# Side-chain swaps in a nanobody designed against peptide deformylase

The target is peptide deformylase from Pseudomonadota.

Target sequence: MALRPIARMGAEVLKDRAAEIGDFTDPALGTLIDDMVETMFAANGVGLAAPQIFAPYRVVVFFVPAARNNGVEVPLTVMINPEINPTGPDKHSDWEACLSVPGLTGMVPRWTHIRYSWQDIRGHRHEREATDFHARVVQHECDHLDGKLYPMQMTDLTTLSYVETLKAEAMARGEELDIDEEGEPVAAHSLGSGDGSTAVDITRGDVEADRQS

Starting nanobody (VHH), numbered sequentially along the chain: QVQLVESGGGLVQAGGSLRLSCAASGRTFRINAMGWFRQAPGKEREFVAAIMWLSGNTYYADSVKGRFTISRDNAKNTVYLQMNSLKPEDTAVYYCAAMRASRRYDSALQYTYWGQGTQVTVSS

Co-folded model of the target and the binder:
Amino acid sequence: MALRPIARMGAEVLKDRAAEIGDFTDPALGTLIDDMVETMFAANGVGLAAPQIFAPYRVVVFFVPAARNNGVEVPLTVMINPEINPTGPDKHSDWEACLSVPGLTGMVPRWTHIRYSWQDIRGHRHEREATDFHARVVQHECDHLDGKLYPMQMTDLTTLSYVETLKAEAMARGEELDIDEEGEPVAAHSLGSGDGSTAVDITRGDVEADRQS
Amino acid sequence: QVQLVESGGGLVQAGGSLRLSCAASGRTFRINAMGWFRQAPGKEREFVAAIMWLSGNTYYADSVKGRFTISRDNAKNTVYLQMNSLKPEDTAVYYCAAMRASRRYDSALQYTYWGQGTQVTVSS
């Protein structure tokens, strides 16, 4: 079990379709999953796809904290060979960030309602429905398996920004924080990084909630 | 908060067997691994065994390999330590532990939650 280096935008492994897992008895699969979880937690992420650690396989790990999901936690989950289907017509844009695109954030349209399925470590298939931030995390992470990073999914590239610059610009304007008065972050912002890789969480003039992959 | 409760300790003769249990309750959603440590009087707490939550991979201290088996029941959030061919040097207080990050499963410093311990005494 080891901490793995994280591939950055431009790396070839992030541009390819990842290979499906066909041999669930290979002990290397368990080792890969353990390394992914260690790497994700060390980077303060909520999700990680195997290509992000130079492993070209259709494996994702993630969890969703209750604070970002209306008080309902989604447990730490490994998804092998996942599939996603939208279950409604609506898309919503919100901030995303990614461990493979450090220091940046952007507004990304995602389906607000999905059904997703995956195989567990034993190859048994499971299914969940997800909405909003939970759905956003799953879509973000699974895009990595198809060689897609969040900037490729953006429709308004003028929102692609350095987080530190967004913070500085808001402060220079003297703008009011858009924090709900109940003390909860109002917006889902970015996926893929915690305190060290995205400053959207700390740009409180804007109340952008942030997320990681 | 995660609470860990051990059971199954006791007195056994050398060559005998015991099975320890550790039930986890509370906010377990971020637990990535569970393990067993032991501490004999006057010694530091030492690693015995660990099991990874998602992969199911198991790890053992060299001193117990082939004699002890760690397992889990996902439905019960319970981890077991089957201890066979027990020796007097296995005498210790056994602690169940859980960690949120999968780093150095053999370091007690990496474990966030601890049980109160259960005594295992192996008589010669």

All structures and binding outcomes described here are computed predictions, and none has been tested by experiment.

## 1. S102H

The first mutant carries S102H in CDR3 and is predicted to bind worse than the starting nanobody. Neither version can be placed reliably on the target, so no contacts explain why the larger histidine fares worse than serine. The starting design remains the parent sequence.

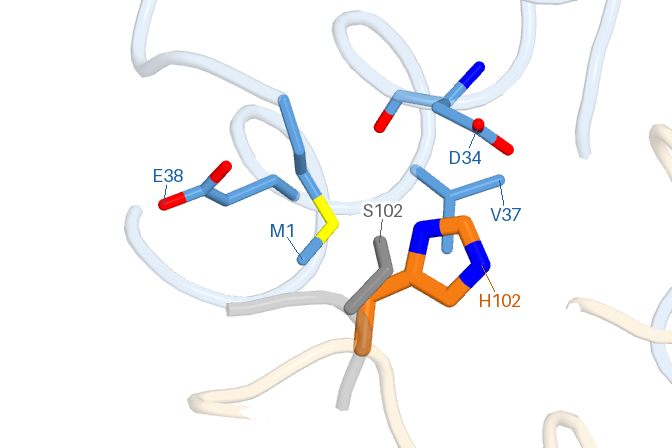
The S102H swap, with the old side chain in gray, the new one in orange, and target residues Met1, Asp34, Val37 and Glu38 in blue. These views use one predicted model apiece and draw its polar contacts as dashes; some don't hold up in repeat predictions, and the text doesn't count them.

## 2. S55T

The S55T swap in CDR2 is predicted to be deleterious. Threonine keeps the hydroxyl of serine and adds a methyl group close to the backbone. The binding mode is uncertain with either residue, which leaves the cause unresolved, and Ser55 stays.

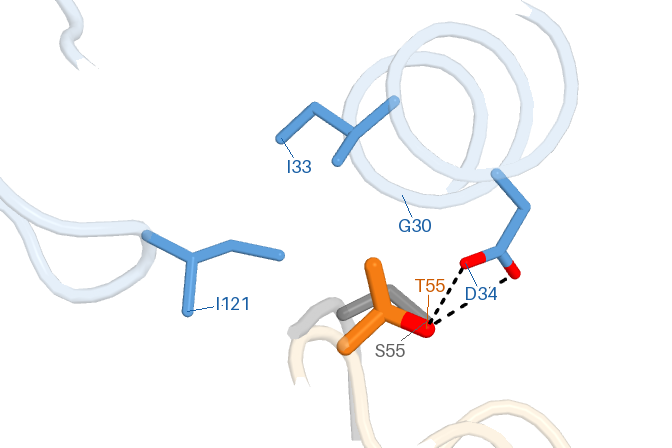
The S55T swap beside target residues Gly30, Ile33, Asp34 and Ile121.

## 3. G56L

G56L, also in CDR2, is expected to enhance affinity. The nanobody now adopts a well-defined position, with Leu56 resting against Ile121 of the target. Glycine has no side chain to offer this aliphatic residue, so the added hydrophobic contact plausibly helps to anchor the loop. This mutant becomes the parent sequence.

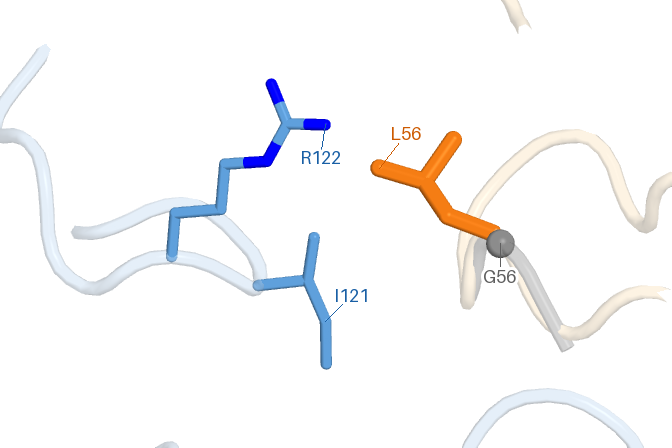
The G56L swap with target residues Ile121 and Arg122.

## 4. L54A

The CDR2 mutant L54A is predicted to bind far worse. In the parent sequence, Leu54 lies against a largely hydrophobic patch of the target, formed by Ile33 on a helix, Leu76 in a loop, and Thr77 and Val78 on a strand. With alanine, no reliable complex emerges. A methyl group is probably too short to cover this patch, and leucine is kept.

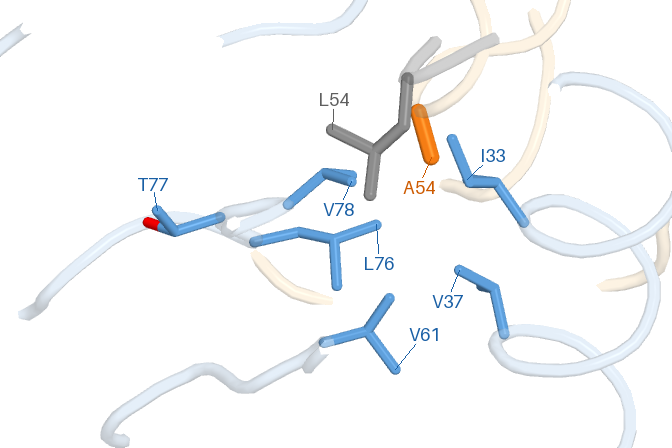
The L54A swap among target residues Ile33, Val37, Val61, Leu76, Thr77 and Val78.

## 5. F29Y, R30K and A101G

Together, F29Y and R30K in CDR1 and A101G in CDR3 are predicted to be beneficial. Tyr29 preserves the phenylalanine's packing against target residues Phe63, Pro65 and Glu73 and extends it to Pro75, although a backbone hydrogen bond to target Leu76 is absent from this model. Arg30 lay against the target's Phe41 and Phe63, whereas Lys30 finds no consistent partner here.

In CDR3, Gly101 gives up the alanine's contact with target Phe41 and only grazes Glu38, while the neighboring binder residue Ser102 gains a contact with target Met1. Broader aromatic packing or a more pliable CDR3 could account for the gain, but no swap can be credited alone. All three enter the parent sequence.

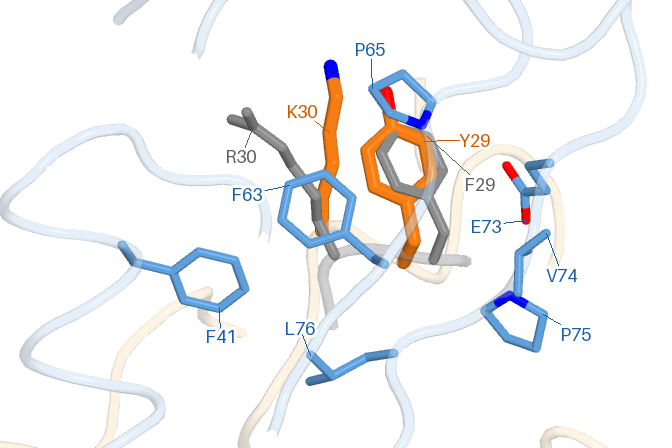
The F29Y and R30K swaps with target residues including Phe41, Phe63, Pro65, Glu73 and Pro75.

## 6. L54F

L54F is expected to reduce affinity sharply. Phe54 still meets target Leu76 and Val78 but loses Ile33 and Thr77. In CDR1, Arg27 gains a salt bridge to target Glu73, while Tyr29 parts from target Pro65. Hydrophobicity alone seems insufficient at position 54, where a flat, rigid ring may fit less closely than leucine. The swap is discarded.

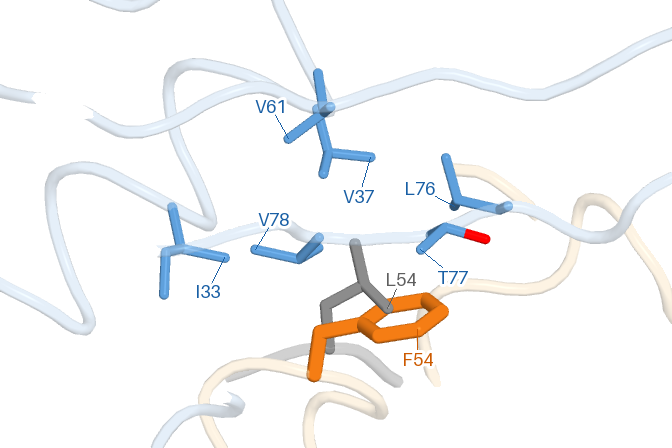
The L54F swap with target residues including Ile33, Leu76, Thr77 and Val78.

## 7. L54I

The L54I mutant is far inferior by the score. Ile54 retains target Ile33, Leu76 and Val78, loses Thr77, and reaches Val37 and Val61; binder Ser102 also loses target Met1. These contacts do not readily explain so large a penalty. Isoleucine branches closer to the backbone than leucine and may fit the site awkwardly, so Leu54 stays.

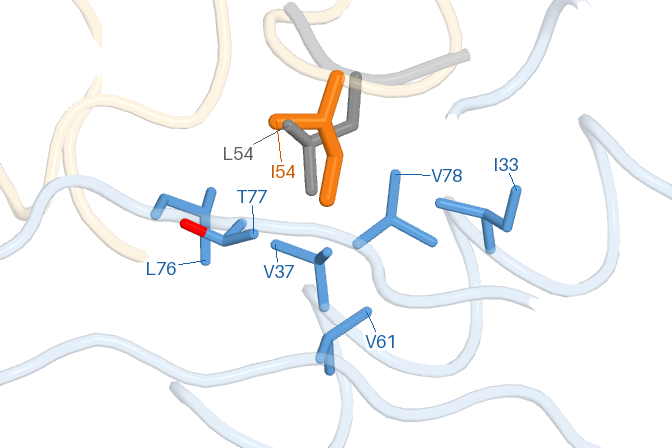
The L54I swap surrounded by target residues Ile33, Val37, Val61, Leu76, Thr77 and Val78.

## 8. L54D

L54D is predicted to be strongly deleterious and is not retained. The leucine's packing against target Ile33 and Leu76 to Val78 gives way to an uncertain binding mode. Aspartate branches at the same carbon as leucine, but its carboxylate would presumably have to shed water against a mostly nonpolar surface, with little compensation.

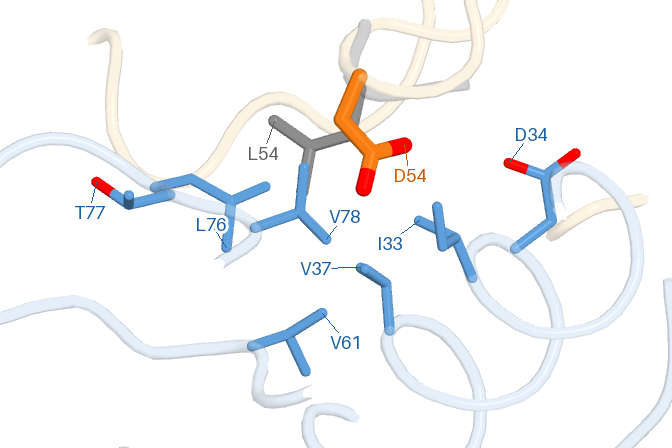
The L54D mutant laid onto the parent's pose, near target residues including Ile33, Asp34, Leu76 and Val78.

## 9. Y29F, M52N and R103S

Combining Y29F, M52N and R103S, one in each CDR, is predicted to diminish binding. Phe29 loses target Pro75 while keeping the other ring contacts. Asn52 lies against target Asp34, as methionine did, and adds a hydrogen bond to it. Ser103 retains target Met1 but forfeits the arginine's contacts with Leu3 and Glu38, including the salt bridge to the latter.

Loss of that charge pair is a plausible cause, although the swaps cannot be separated. The parent sequence is unchanged.

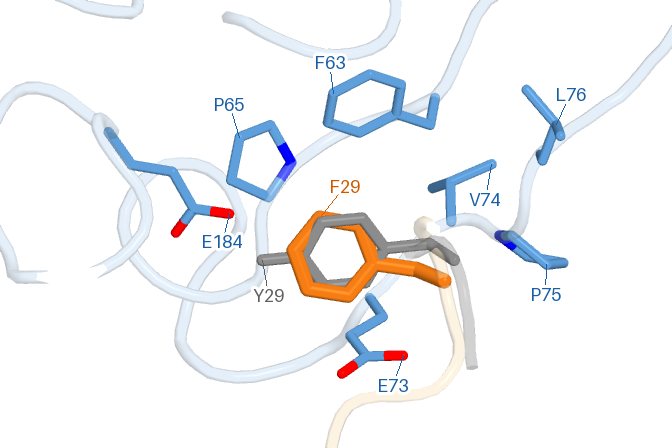
The Y29F swap with target residues including Phe63, Pro65, Glu73 and Pro75.

## 10. R27K

R27K in CDR1 is predicted to be neutral. Arg27 only brushes target Glu73, whereas Lys27 forms a salt bridge with target Glu181; meanwhile, binder Ser102 loses target Met1. Either cation appears acceptable near these acidic residues, and a new salt bridge need not bring a net gain. Arginine is kept.

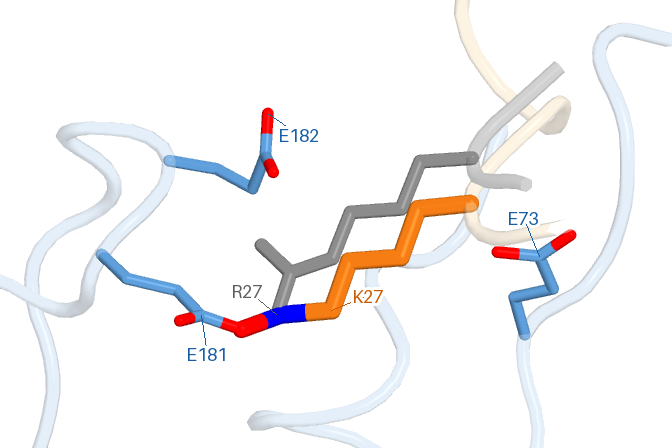
The R27K swap near target residues Glu73, Glu181 and Glu182.

## 11. T28S, Y29F and I31V

The CDR1 swaps T28S, Y29F and I31V are together expected to leave affinity about the same. Before and after, positions 28 and 31 make only glancing contact with target Glu73 and Leu76, respectively. Phe29 keeps target Phe63 and Glu73, loses Pro65 and Pro75, and forms a backbone hydrogen bond with Leu76. The tyrosine hydroxyl thus seems dispensable in this combination. None of the swaps is carried forward.

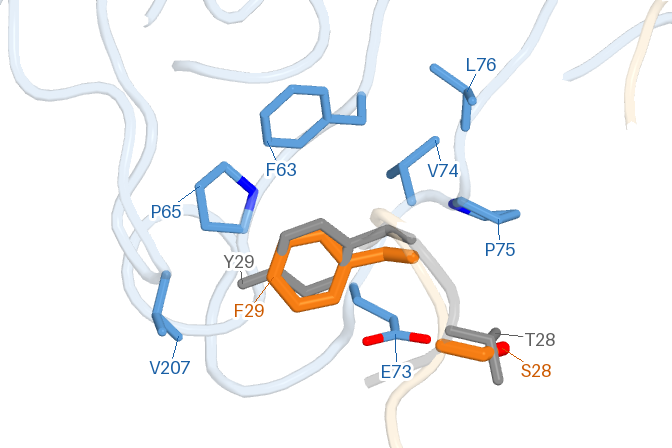
The Y29F and T28S swaps with target residues including Phe63, Pro65, Glu73, Pro75 and Leu76.

## 12. S55Y

With S55Y, the nanobody is predicted to bind much worse. Ser55 sits against Gly30 of the target helix and hydrogen-bonds to Asp34, whereas the mutant has no dependable placement. Glycine allows a close approach to a helix, and the space is probably too tight for an aromatic ring. Serine is retained.

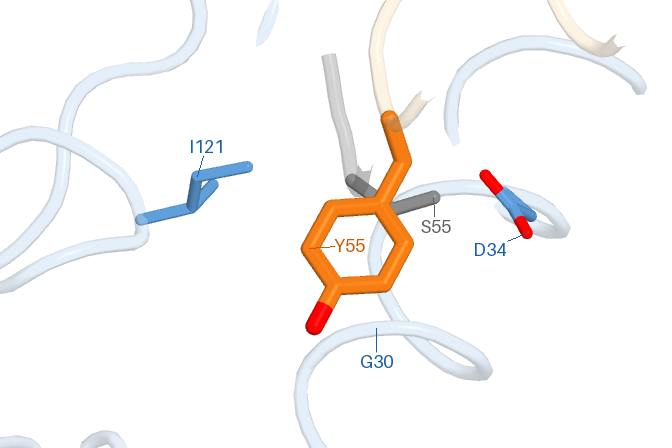
The S55Y swap beside target residues Gly30, Asp34 and Ile121.

## 13. G26R, L54W and R103D

The mutant bearing G26R, L54W and R103D is greatly inferior by the score and is set aside. Its position on the target is unresolved. In the parent sequence, Gly26 scarcely meets target Glu73, Leu54 covers the hydrophobic patch, and Arg103 pairs with target Glu38. Tryptophan may overfill the patch and aspartate may repel the glutamate, but the contribution of each swap is unknown.

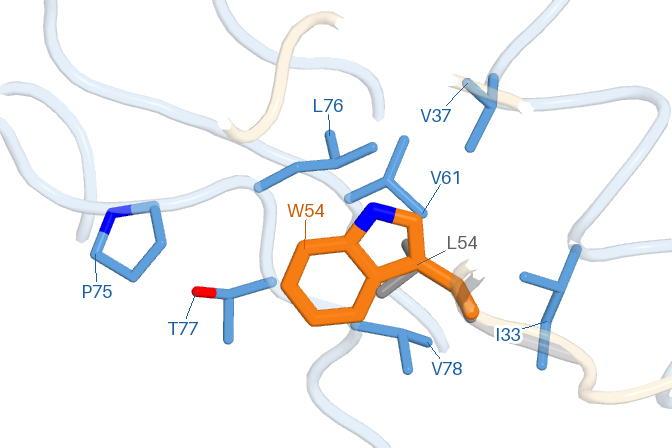
The L54W swap, with the mutant laid onto the parent's pose, among target residues including Ile33, Leu76, Thr77 and Val78.

## 14. S55W

S55W is predicted to diminish binding severely. The serine's contacts with target Gly30 and Asp34 again give way to an ill-defined complex. Threonine, tyrosine and tryptophan are all larger than serine and all fare worse, which suggests a size limit that a hydroxyl does not offset. The parent sequence stands.

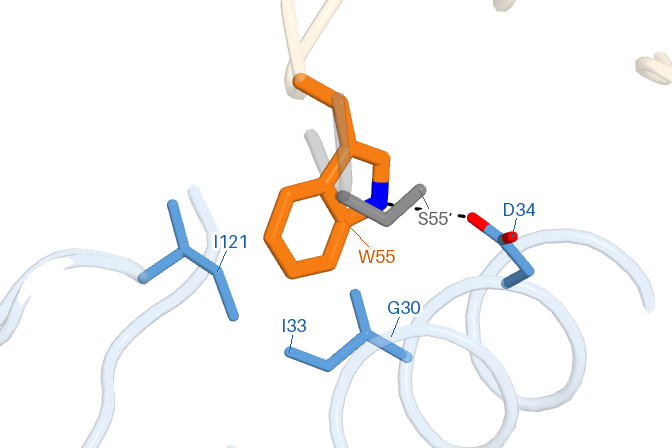
The S55W swap with target residues Gly30, Ile33, Asp34 and Ile121.

## 15. R100V

The CDR3 swap R100V is predicted to boost binding. Arg100 lay against target Phe41, which Val100 hardly reaches. Elsewhere, binder Arg27 gains packing and a salt bridge with target Glu73, while binder Ser102 loses target Met1. The local contacts do not explain the benefit, which may arise indirectly if the smaller side chain lets the loops settle differently. Val100 joins the parent sequence.

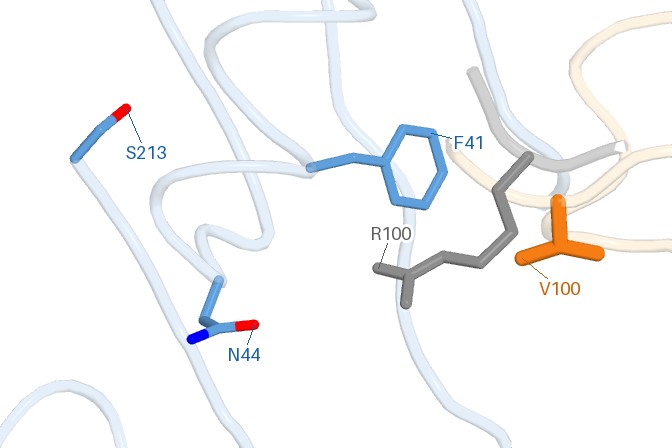
The R100V swap near target residues Phe41, Asn44 and Ser213.

## 16. K30W, N32M and R103I

K30W and N32M in CDR1, together with R103I in CDR3, are expected to reduce affinity greatly. In the current parent sequence, Lys30 lies against target Phe41 and Phe63, whereas Trp30 keeps only Phe63. Met32 adds target Phe41 to the asparagine's contact with Val37. Ile103 touches target Met1 as well as Glu38, but has no charge to complement the glutamate.

Binder Arg27 and Tyr29 also lose their packing against target Glu73 and Pro65, respectively. A disturbed CDR1 or the loss of positive charge could be responsible, and the swaps are rejected together.

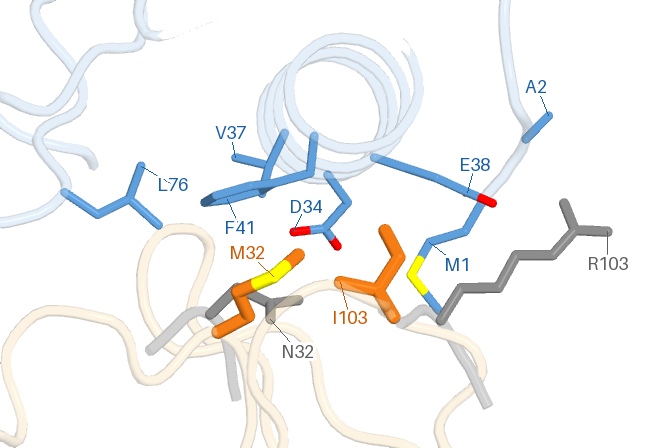
The R103I and N32M swaps with target residues including Met1, Val37, Glu38 and Phe41.

## The resulting design and the preferences of the target

The best design is the mutant from section 15, which carries F29Y, R30K, G56L, R100V and A101G. It is predicted to bind far better than the starting nanobody, through a confidently modelled interface.

Final sequence: QVQLVESGGGLVQAGGSLRLSCAASGRTYKINAMGWFRQAPGKEREFVAAIMWLSLNTYYADSVKGRFTISRDNAKNTVYLQMNSLKPEDTAVYYCAAMVGSRRYDSALQYTYWGQGTQVTVSS

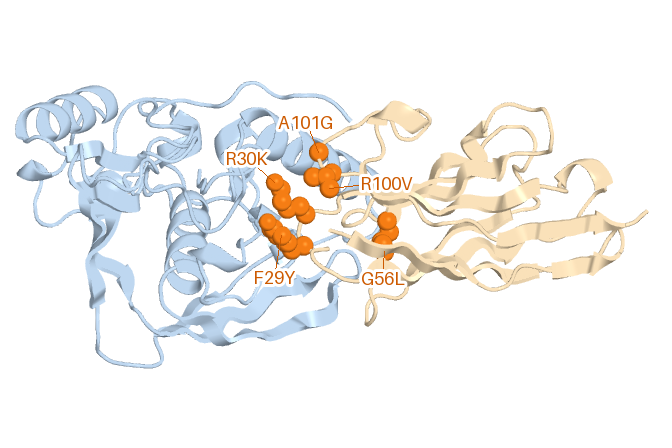
The whole final complex, with the target in pale blue, the binder in pale orange, and side chains that differ from the start as orange spheres.

The predictions favor, above all, a closely fitted CDR2. Binder position 54 calls for leucine against target Ile33, Leu76, Thr77 and Val78. Position 55 calls for a small hydrogen-bond donor, serine, beside target Gly30 and Asp34, and position 56 benefits from leucine against target Ile121. Around this core, binder Met52 contacts target Met1 and Asp34, binder Asn57 hydrogen-bonds to that same aspartate, and framework Asn74 hydrogen-bonds to target Arg122.

In CDR1, the models place an aromatic ring at position 29, tyrosine or phenylalanine, against the target loops bearing Phe63 and Glu73. Binder Lys30 covers target Phe41 and Phe63, and binder Asn32 meets target Val37. Positive side chains appear suitable at position 27, near target Glu73, and at position 103, near target Glu38, although Arg103 is only ever replaced alongside other swaps. At position 100, valine is favored over arginine.

The predictions argue against changing the size, branching or charge of Leu54, against enlarging Ser55, and against making positions 30, 32 and 103 hydrophobic all at once.